The target is a HIRAN domain-containing protein from an unclassified Thioalkalivibrio.

Target sequence: MPVNERWKVEIPAGYLIFEREFSIAGVQHYKDNFFKAVKKGNVEFRMQAEPGNRHDPNAIAILASRKSFFGRVEKKVGHVPAEIASQIADAKVGDKLVLRPKKLYISDDGFIDLKFDILGPEQLFEQYSTV

Starting minibinder: NDEEADEIEAELEAAAGAPDEEYLATLRRLPLKLIRLYTEMDEEEESSSSSSSDEERRRRQRLYYLYDFIRERIREYRRRRNRRNRNIYLLSRQ

Modelled complex:
């Protein structure tokens, strides 16, 4: 059975949607991590810069975290798309931005499409958008 | 709001014949107006349980289309700029 789920995450006061409904990059390479961390709707997501990534020093991992009996499980489940990560790096705003999960689709054959917004403080939007 | 979307479209049309630098400056300025508009629309959807009217749905679709259009144009510009910068770098090593 395909999975079709949506989050209803409120936007914090003073924040705007800097990027709308982008698909996580590379999630198919992290399926085991995805299914371990993204379960039962008690998951949180965060961005983590990967400056040591030899393929892309601007790479930004997306980590999924949930509470379990043994404490917190946190697994890398993909990346912010390279073009968005490049813009975040150029604007030097990465530590001020927040992921907002939007939609999860899982097909019958296990294809995963996980979509996010990126939110940022309104006062940083011009800095973000003009680089 | 149809008036704000009309203003955005008018600015895009006025900039369409302008030199690339002016066109890009217009594209970068317009996303703030648009981002505010659809952030407000998105917040209304998240906080409301009532169904939207057909007019509200069409307005949301129009705003999403304008946003995606502008974002894609800016992405194309960044791709071209990054290719130019990479080519200049590669040539400087010869």
């Amino acid at each position: 059975m395909p999975v079709n789920e949506r989050w209803k995450v409120e936007i914090p006061a003073g924040y705007l949607i800097f990027e709308r409904e982008f698909s996580i990059a590379g999630v198919q390479h992290y399926k085991d991590n995805f299914f371990k961390a993204v379960k039962k709707g008690n998951v949180e997501f965060r961005m983590q810069a990967e400056p040591g990534n030899r393929h892309d020093p601007n790479a930004i991992a997306i980590l999924a975290s949930r509470k379990s009996f043994f404490g917190r499980v946190e697994k890398k489940v993909g990346h912010v798309p390279a073009e968005i990560a490049s813009q975040i790096a150029d604007a030097k705003v990465g530590d001020k931005l927040v992921l907002r999960p939007k939609k999860l689709y899982i097909s019958d054959d296990g294809f995963i499409d996980l979509k996010f917004d990126i939110l940022g403080p309104e006062q940083l939007f011009e800095q973000y958008s003009t680089v | 709001n149809d008036e704000e979307a009309d203003e955005i479209e008018a600015e895009l049309e006025a900039a369409a014949g302008a030199p690339d630098e002016e066109y890009l400056a217009t594209l970068r300025r317009l996303p703030l107006k648009l981002i505010r508009l659809y952030t407000e629309m998105d917040e209304e959807e998240e906080s409301s349980s009532s169904s939207s009217s057909d007019e509200e749905r069409r307005r949301r679709q129009r705003l999403y289309y304008l946003y995606d259009f502008i974002r894609e144009r800016i992405r194309e510009y960044r791709r071209r700029r990054n290719r130019r910068n990479r080519n200049i770098y590669l040539l400087s090593r010869q």

All structures and binding outcomes here are computed predictions, and none has been measured.

The first round changes binder tyrosine 64 to serine in helix 3, where the ring rests against the target's Arg20. The variant comes out ahead in the prediction and becomes the running best. Ser64 only grazes Arg20, suggesting that a smaller polar group suits this spot better than a bulky ring.

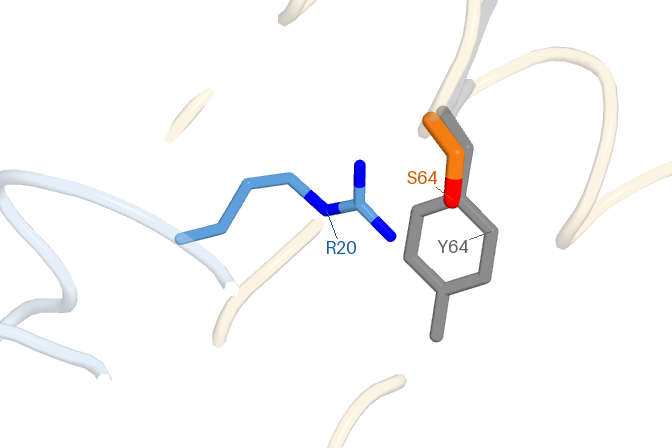
Tyrosine 64 to serine beside target Arg20, with the old side chain gray, the new one orange and the target blue. Each close-up shows one of several predicted models, with close polar atoms joined by dashes; the description keeps to bonds found in a majority of the models.

Next comes arginine 78 to threonine. This helix 3 arginine contacts target Gln87 and Val131 and forms a salt bridge with Asp90. Predicted binding is about the same, and the running best stands. Thr78 makes no steady contact, so the arginine's interactions appear dispensable.

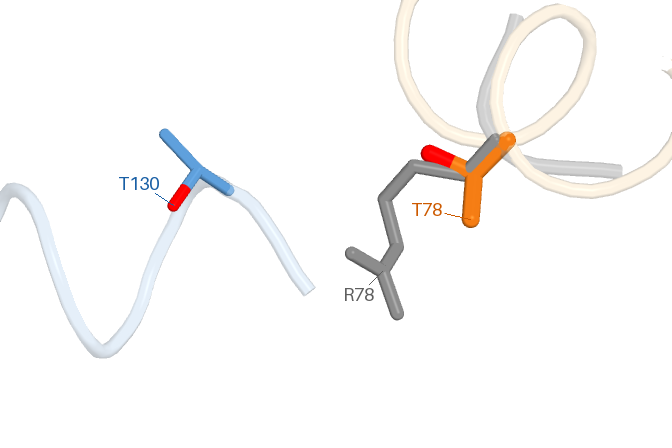
Arginine 78 to threonine near target Thr130, with the old binder laid onto the new pose.

Round three pairs glutamate 45 to aspartate with aspartate 68 to arginine. Glu45 has no steady partner, while Asp68 forms a salt bridge with target Arg20. The pair is predicted to impair binding and is dropped. Asp45 also lacks a partner, so the likelier cause is Arg68, which sets one positive charge beside another.

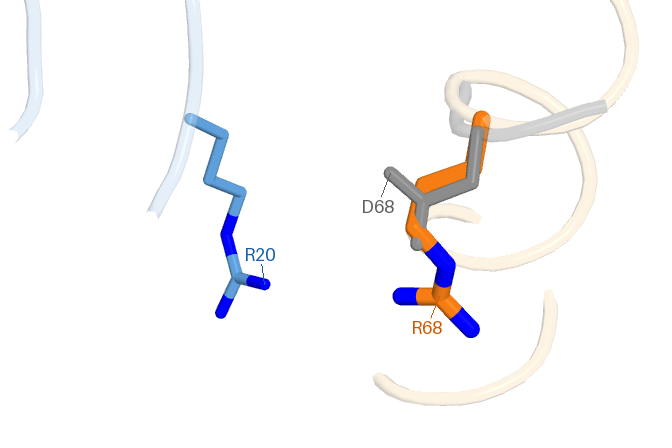
Aspartate 68 to arginine beside target Arg20.

Round four combines glutamate 46 to threonine with arginine 78 to lysine. Glu46, in helix 2, touches target Lys8 and pairs with Lys102; Arg78 still meets target Gln87, Asp90 and Val131. This design comes out ahead in the prediction, and both substitutions are kept. Thr46 lies against target Lys8 and Glu10 and hydrogen-bonds to Arg100, while Lys78 makes only glancing contact. The threonine's fit may explain the gain, but neither substitution is tested alone.

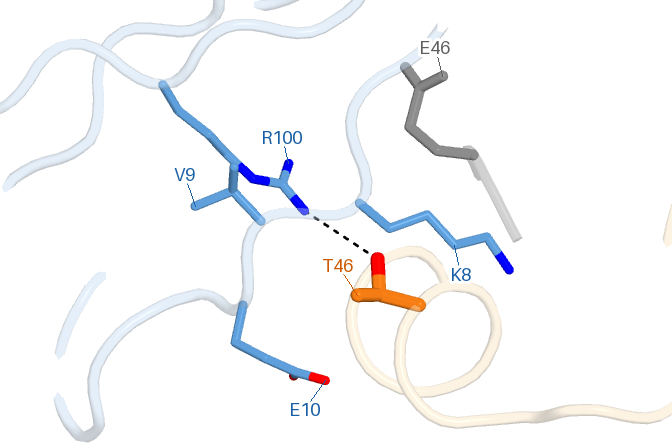
Glutamate 46 to threonine among target Lys8, Glu10 and Arg100, with the old binder laid onto the new pose.

Tyrosine 67 to arginine follows. The tyrosine, in helix 3, hydrogen-bonds to the backbone of target Phe18 and leans on Arg20. The variant falls far behind in the prediction and is discarded. It cannot be placed on the target with confidence, so its contacts are unknown, though repulsion from Arg20 is a plausible cause.

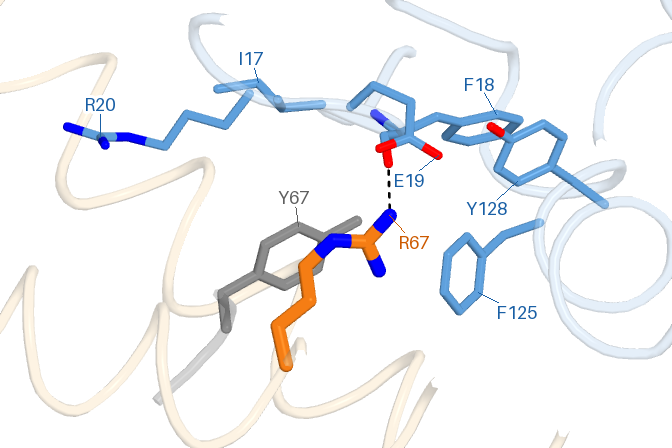
Tyrosine 67 to arginine near target Phe18, Glu19 and Arg20.

Round six changes arginine 28 to lysine and isoleucine 35 to threonine, both in helix 2. Arg28 hydrogen-bonds to the backbone of target Thr130, and Ile35 sits on the target's hydrophobic Leu16, Ile17 and Phe125. Together they are predicted to improve binding, and both carry forward. Lys28 keeps the hydrogen bond and adds packing against Thr130, Thr35 retains Leu16 and Phe125, and binder Thr39 reaches target Ile11. The helix may settle more comfortably, although the credit cannot be divided.

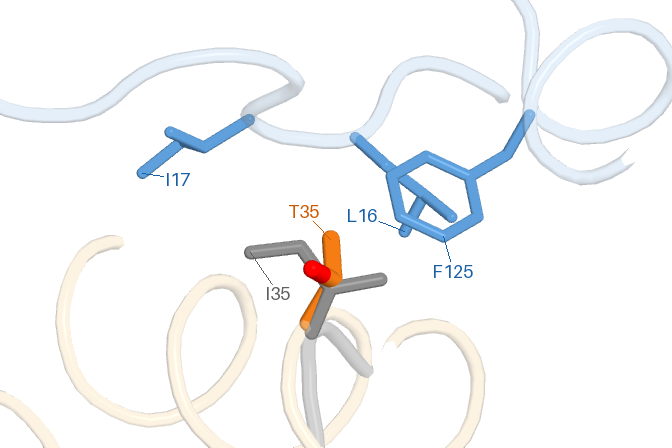
Isoleucine 35 to threonine against target Leu16, Ile17 and Phe125.

Round seven brings lysine 28 to tyrosine, aspartate 42 to serine and tyrosine 67 to isoleucine. Lys28 contacts target Thr130. Asp42 touches target Ile17 and pairs with Arg100 and Lys102, but lies near the like-charged Asp117. Tyr67 meets target Arg20 and the backbone of Ile17 and Phe18. The trio comes out ahead in the prediction and joins the running best.

Tyr28 now rests on Thr130, Ser42 hydrogen-bonds to Arg100, and Ile67 lies against Arg20. Relief of the repulsion from Asp117 may help, but no substitution is isolated. The gain comes despite lost salt bridges at binder positions 42, 75 and 79.

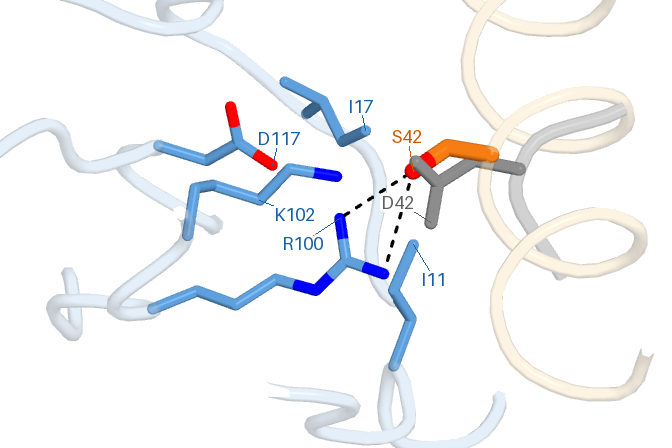
Aspartate 42 to serine near target Arg100, Lys102 and Asp117.

The next substitutions are threonine 35 to arginine, glutamate 43 to lysine and aspartate 68 to serine. On the target, Thr35 touches Leu16 and Phe125, Glu43 touches Ile11, and Asp68 pairs with Arg20. The set is predicted to impair binding severely and is rejected. No reliable arrangement of the complex emerges. A long charged chain on a hydrophobic patch could be responsible, as could the removal of Arg20's partner or the added positive charge overall.

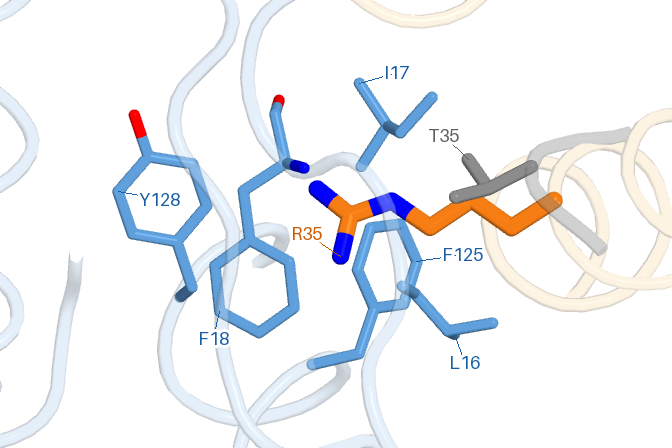
Threonine 35 to arginine near target Leu16 and Phe125, with the variant laid onto the earlier design's pose.

Round nine changes isoleucine 67 to valine, removing one carbon from a side chain that lies against target Arg20. The prediction puts it far behind, so isoleucine stays. Val67 still touches Arg20, while elsewhere some contacts form and others vanish, including binder Thr39 with target Ile17 and binder Ser48 with target Lys8. Isoleucine's extra reach may help seat the binder, but the contacts do not explain so large a drop.

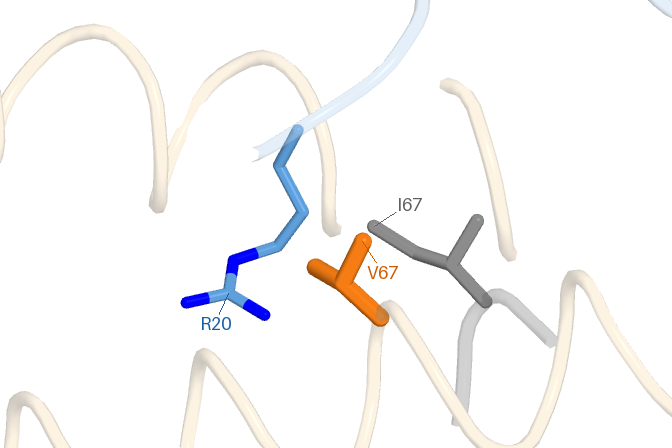
Isoleucine 67 to valine beside target Arg20.

Round ten tries glutamate 43 to glycine, serine 49 to tyrosine and arginine 71 to valine. Glu43 rests on target Ile11, the loop residue Ser49 brushes target Lys8, and Arg71 pairs with target Glu19 close to Arg20. Predicted binding is much impaired, and none is kept. Gly43 scarcely reaches Ile11, Tyr49 still only brushes Lys8, and Val71 has no steady partner. Lost packing, the missing salt bridge and glycine's tendency to loosen helices could each contribute.

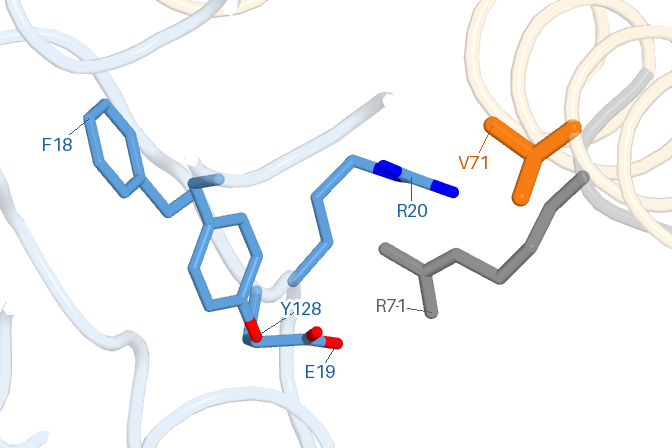
Arginine 71 to valine near target Glu19 and Arg20.

Tyrosine 38 to arginine then replaces a helix 2 ring that lies across target Ile17 and Arg20. This variant comes out far behind in the prediction and is set aside. Its position on the target is uncertain. As at position 67, the likely problem is trading a packing surface for a positive charge beside Arg20.

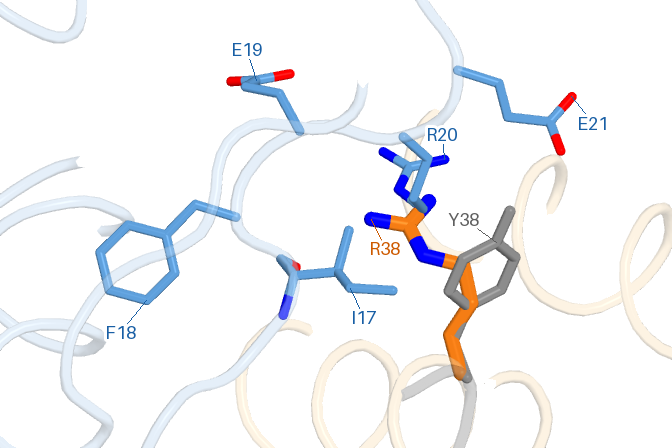
Tyrosine 38 to arginine near target Ile17 and Arg20, with the variant laid onto the earlier design's pose.

Round twelve changes aspartate 68 to asparagine and arginine 71 to leucine. The old residues form salt bridges with target Arg20 and Glu19, respectively. The pair is predicted to impair binding, leaving the running best in place. Asn68 hydrogen-bonds to Arg20 and Leu71 touches target Ser129, but these neutral contacts apparently cannot replace the charge pairs.

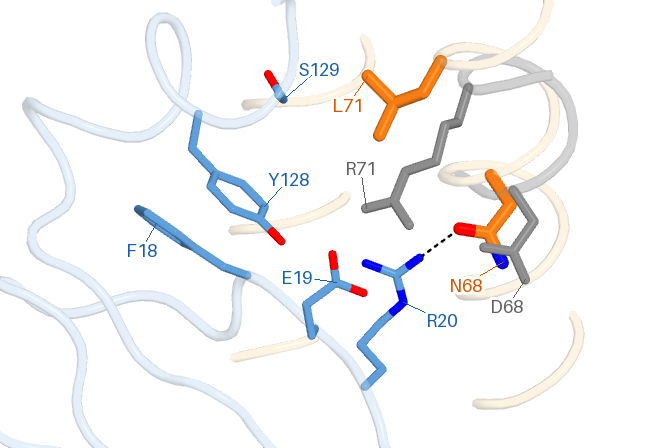
Arginine 71 to leucine and aspartate 68 to asparagine near target Glu19, Arg20 and Ser129.

Serine 64 to asparagine revisits a residue that by now hydrogen-bonds to target Arg20 through both side chain and backbone. The two designs are about level in the prediction, and serine remains. Asn64 also hydrogen-bonds to Arg20, so either compact polar residue seems to serve.

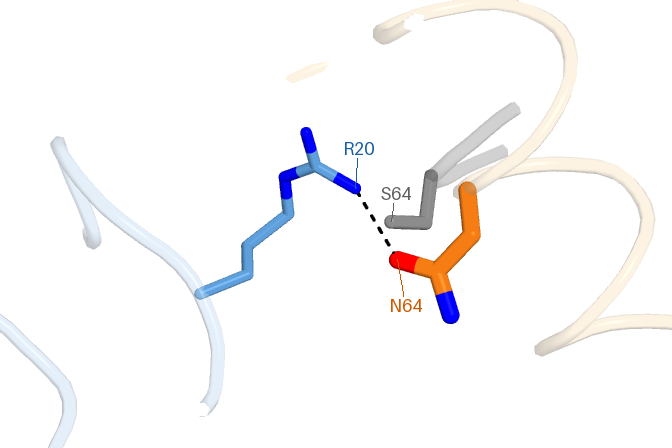
Serine 64 to asparagine beside target Arg20.

Round fourteen changes proline 31 to asparagine, where helix 2 meets target Phe125. The substitution is predicted to improve binding and is adopted. Asn31 keeps that contact, while binder Tyr28 and Arg71 gain hydrogen bonds to the target backbone at Thr130 and Phe18, respectively. Removing the rigid proline may let the helices adjust.

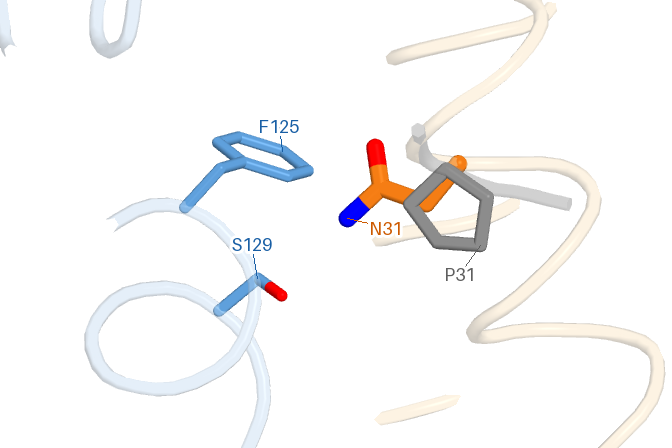
Proline 31 to asparagine near target Phe125 and Ser129.

Serine 49 to proline, in the loop, is then combined with arginine 75 to alanine, in helix 3. Neither old residue has a steady target contact at this stage. The prediction hardly moves, and the running best is retained. Pro49 skims target Lys8, and binder Ser48 loses its backbone hydrogen bond to that lysine, suggesting that this bond is not essential.

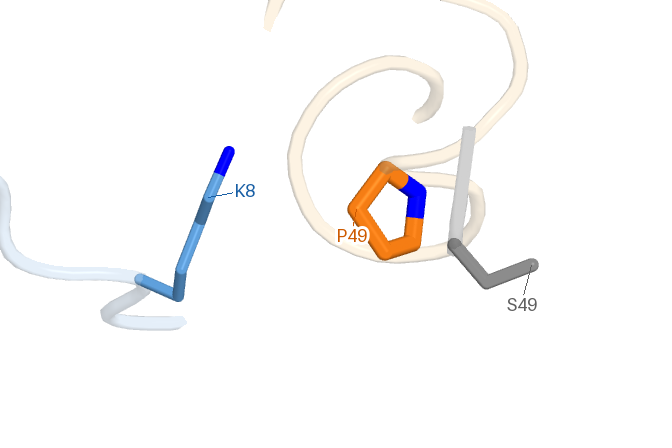
Serine 49 to proline near target Lys8.

Round sixteen changes aspartate 54 to proline and glutamate 56 to serine, at helix 3 positions without steady target contacts. Predicted binding is essentially unchanged, and neither is adopted. The new residues also stay clear of the target, which probably explains the tolerance.

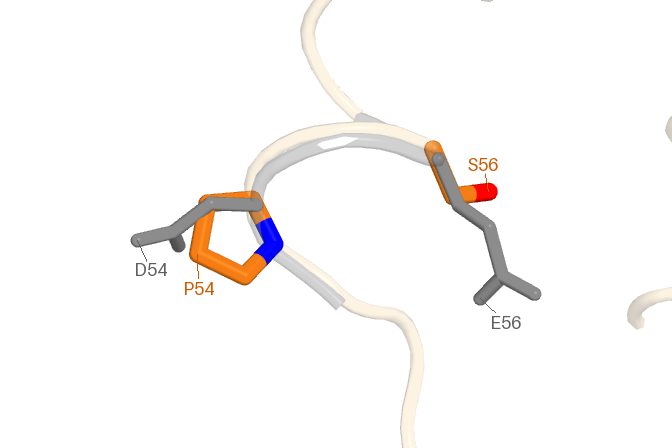
Aspartate 54 to proline and glutamate 56 to serine, with no target residue close enough to draw.

Round seventeen pairs threonine 46 to serine with aspartate 68 to isoleucine. Thr46 contacts target Lys8, Glu10 and Arg100, and Asp68 pairs with target Arg20. The variant comes out far behind in the prediction and is dropped. The binder sits differently, with Ser46 disengaged and Ile68 against target Ile17, Phe18 and Phe125. The new hydrophobic contacts apparently fail to make up for the lost anchors.

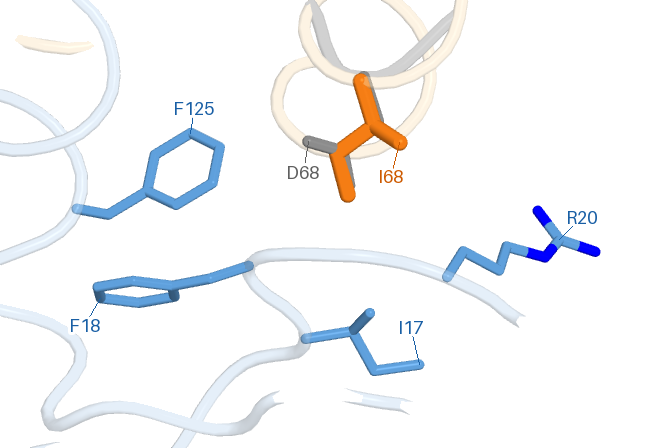
Aspartate 68 to isoleucine among target Ile17, Phe18, Arg20 and Phe125, with the old binder laid onto the new pose.

The overall best is the design from round fourteen, which has a confidently modelled interface and comes out far ahead of the start in the prediction. It carries the new residues Tyr28, Asn31, Thr35, Ser42, Thr46, Ser64, Ile67 and Lys78.

Final sequence: NDEEADEIEAELEAAAGAPDEEYLATLYRLNLKLTRLYTEMSEEETSSSSSSSDEERRRRQRLSYLIDFIRERIREYKRRRNRRNRNIYLLSRQ

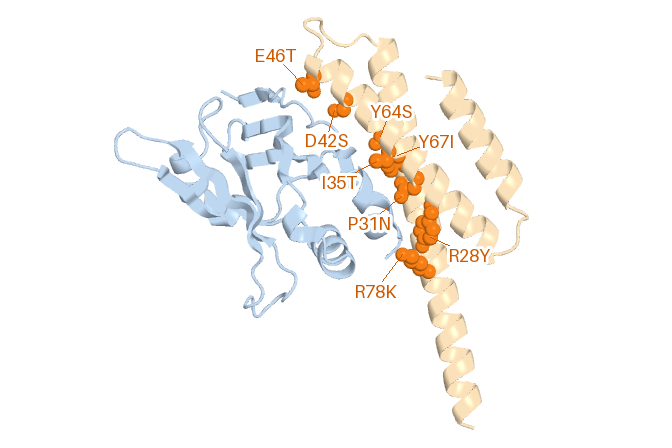
The final complex, with the target pale blue, the binder pale orange and side chains that differ from the start as orange spheres.

The predictions favor a binder whose helix 2 covers the target's hydrophobic Ile11, Leu16, Ile17 and Phe125. Binder Asn31, Leu32, Thr35, Tyr38, Thr39 and Glu43 supply this packing, so modest polar side chains can take part, and Arg36 adds a salt bridge to target Glu122. Along the same helix, the favored design offers a ring at position 28 to target Thr130 and small hydroxyl residues at 42 and 46 to target Arg100, although these arrived only in combinations.

Around target Arg20, the predictions favor tyrosine at binder position 38, a compact polar residue at 64 and isoleucine over valine at 67. They also favor keeping binder Asp68 and Arg71 opposite target Arg20 and Glu19: every variant that replaces either falls behind, though always with another substitution present. Binder positions 54, 56, 75 and 78 appear more tolerant. The main things to avoid are new positive charge beside Arg20, a side chain smaller than isoleucine at 67, and the loss of those central charge pairs.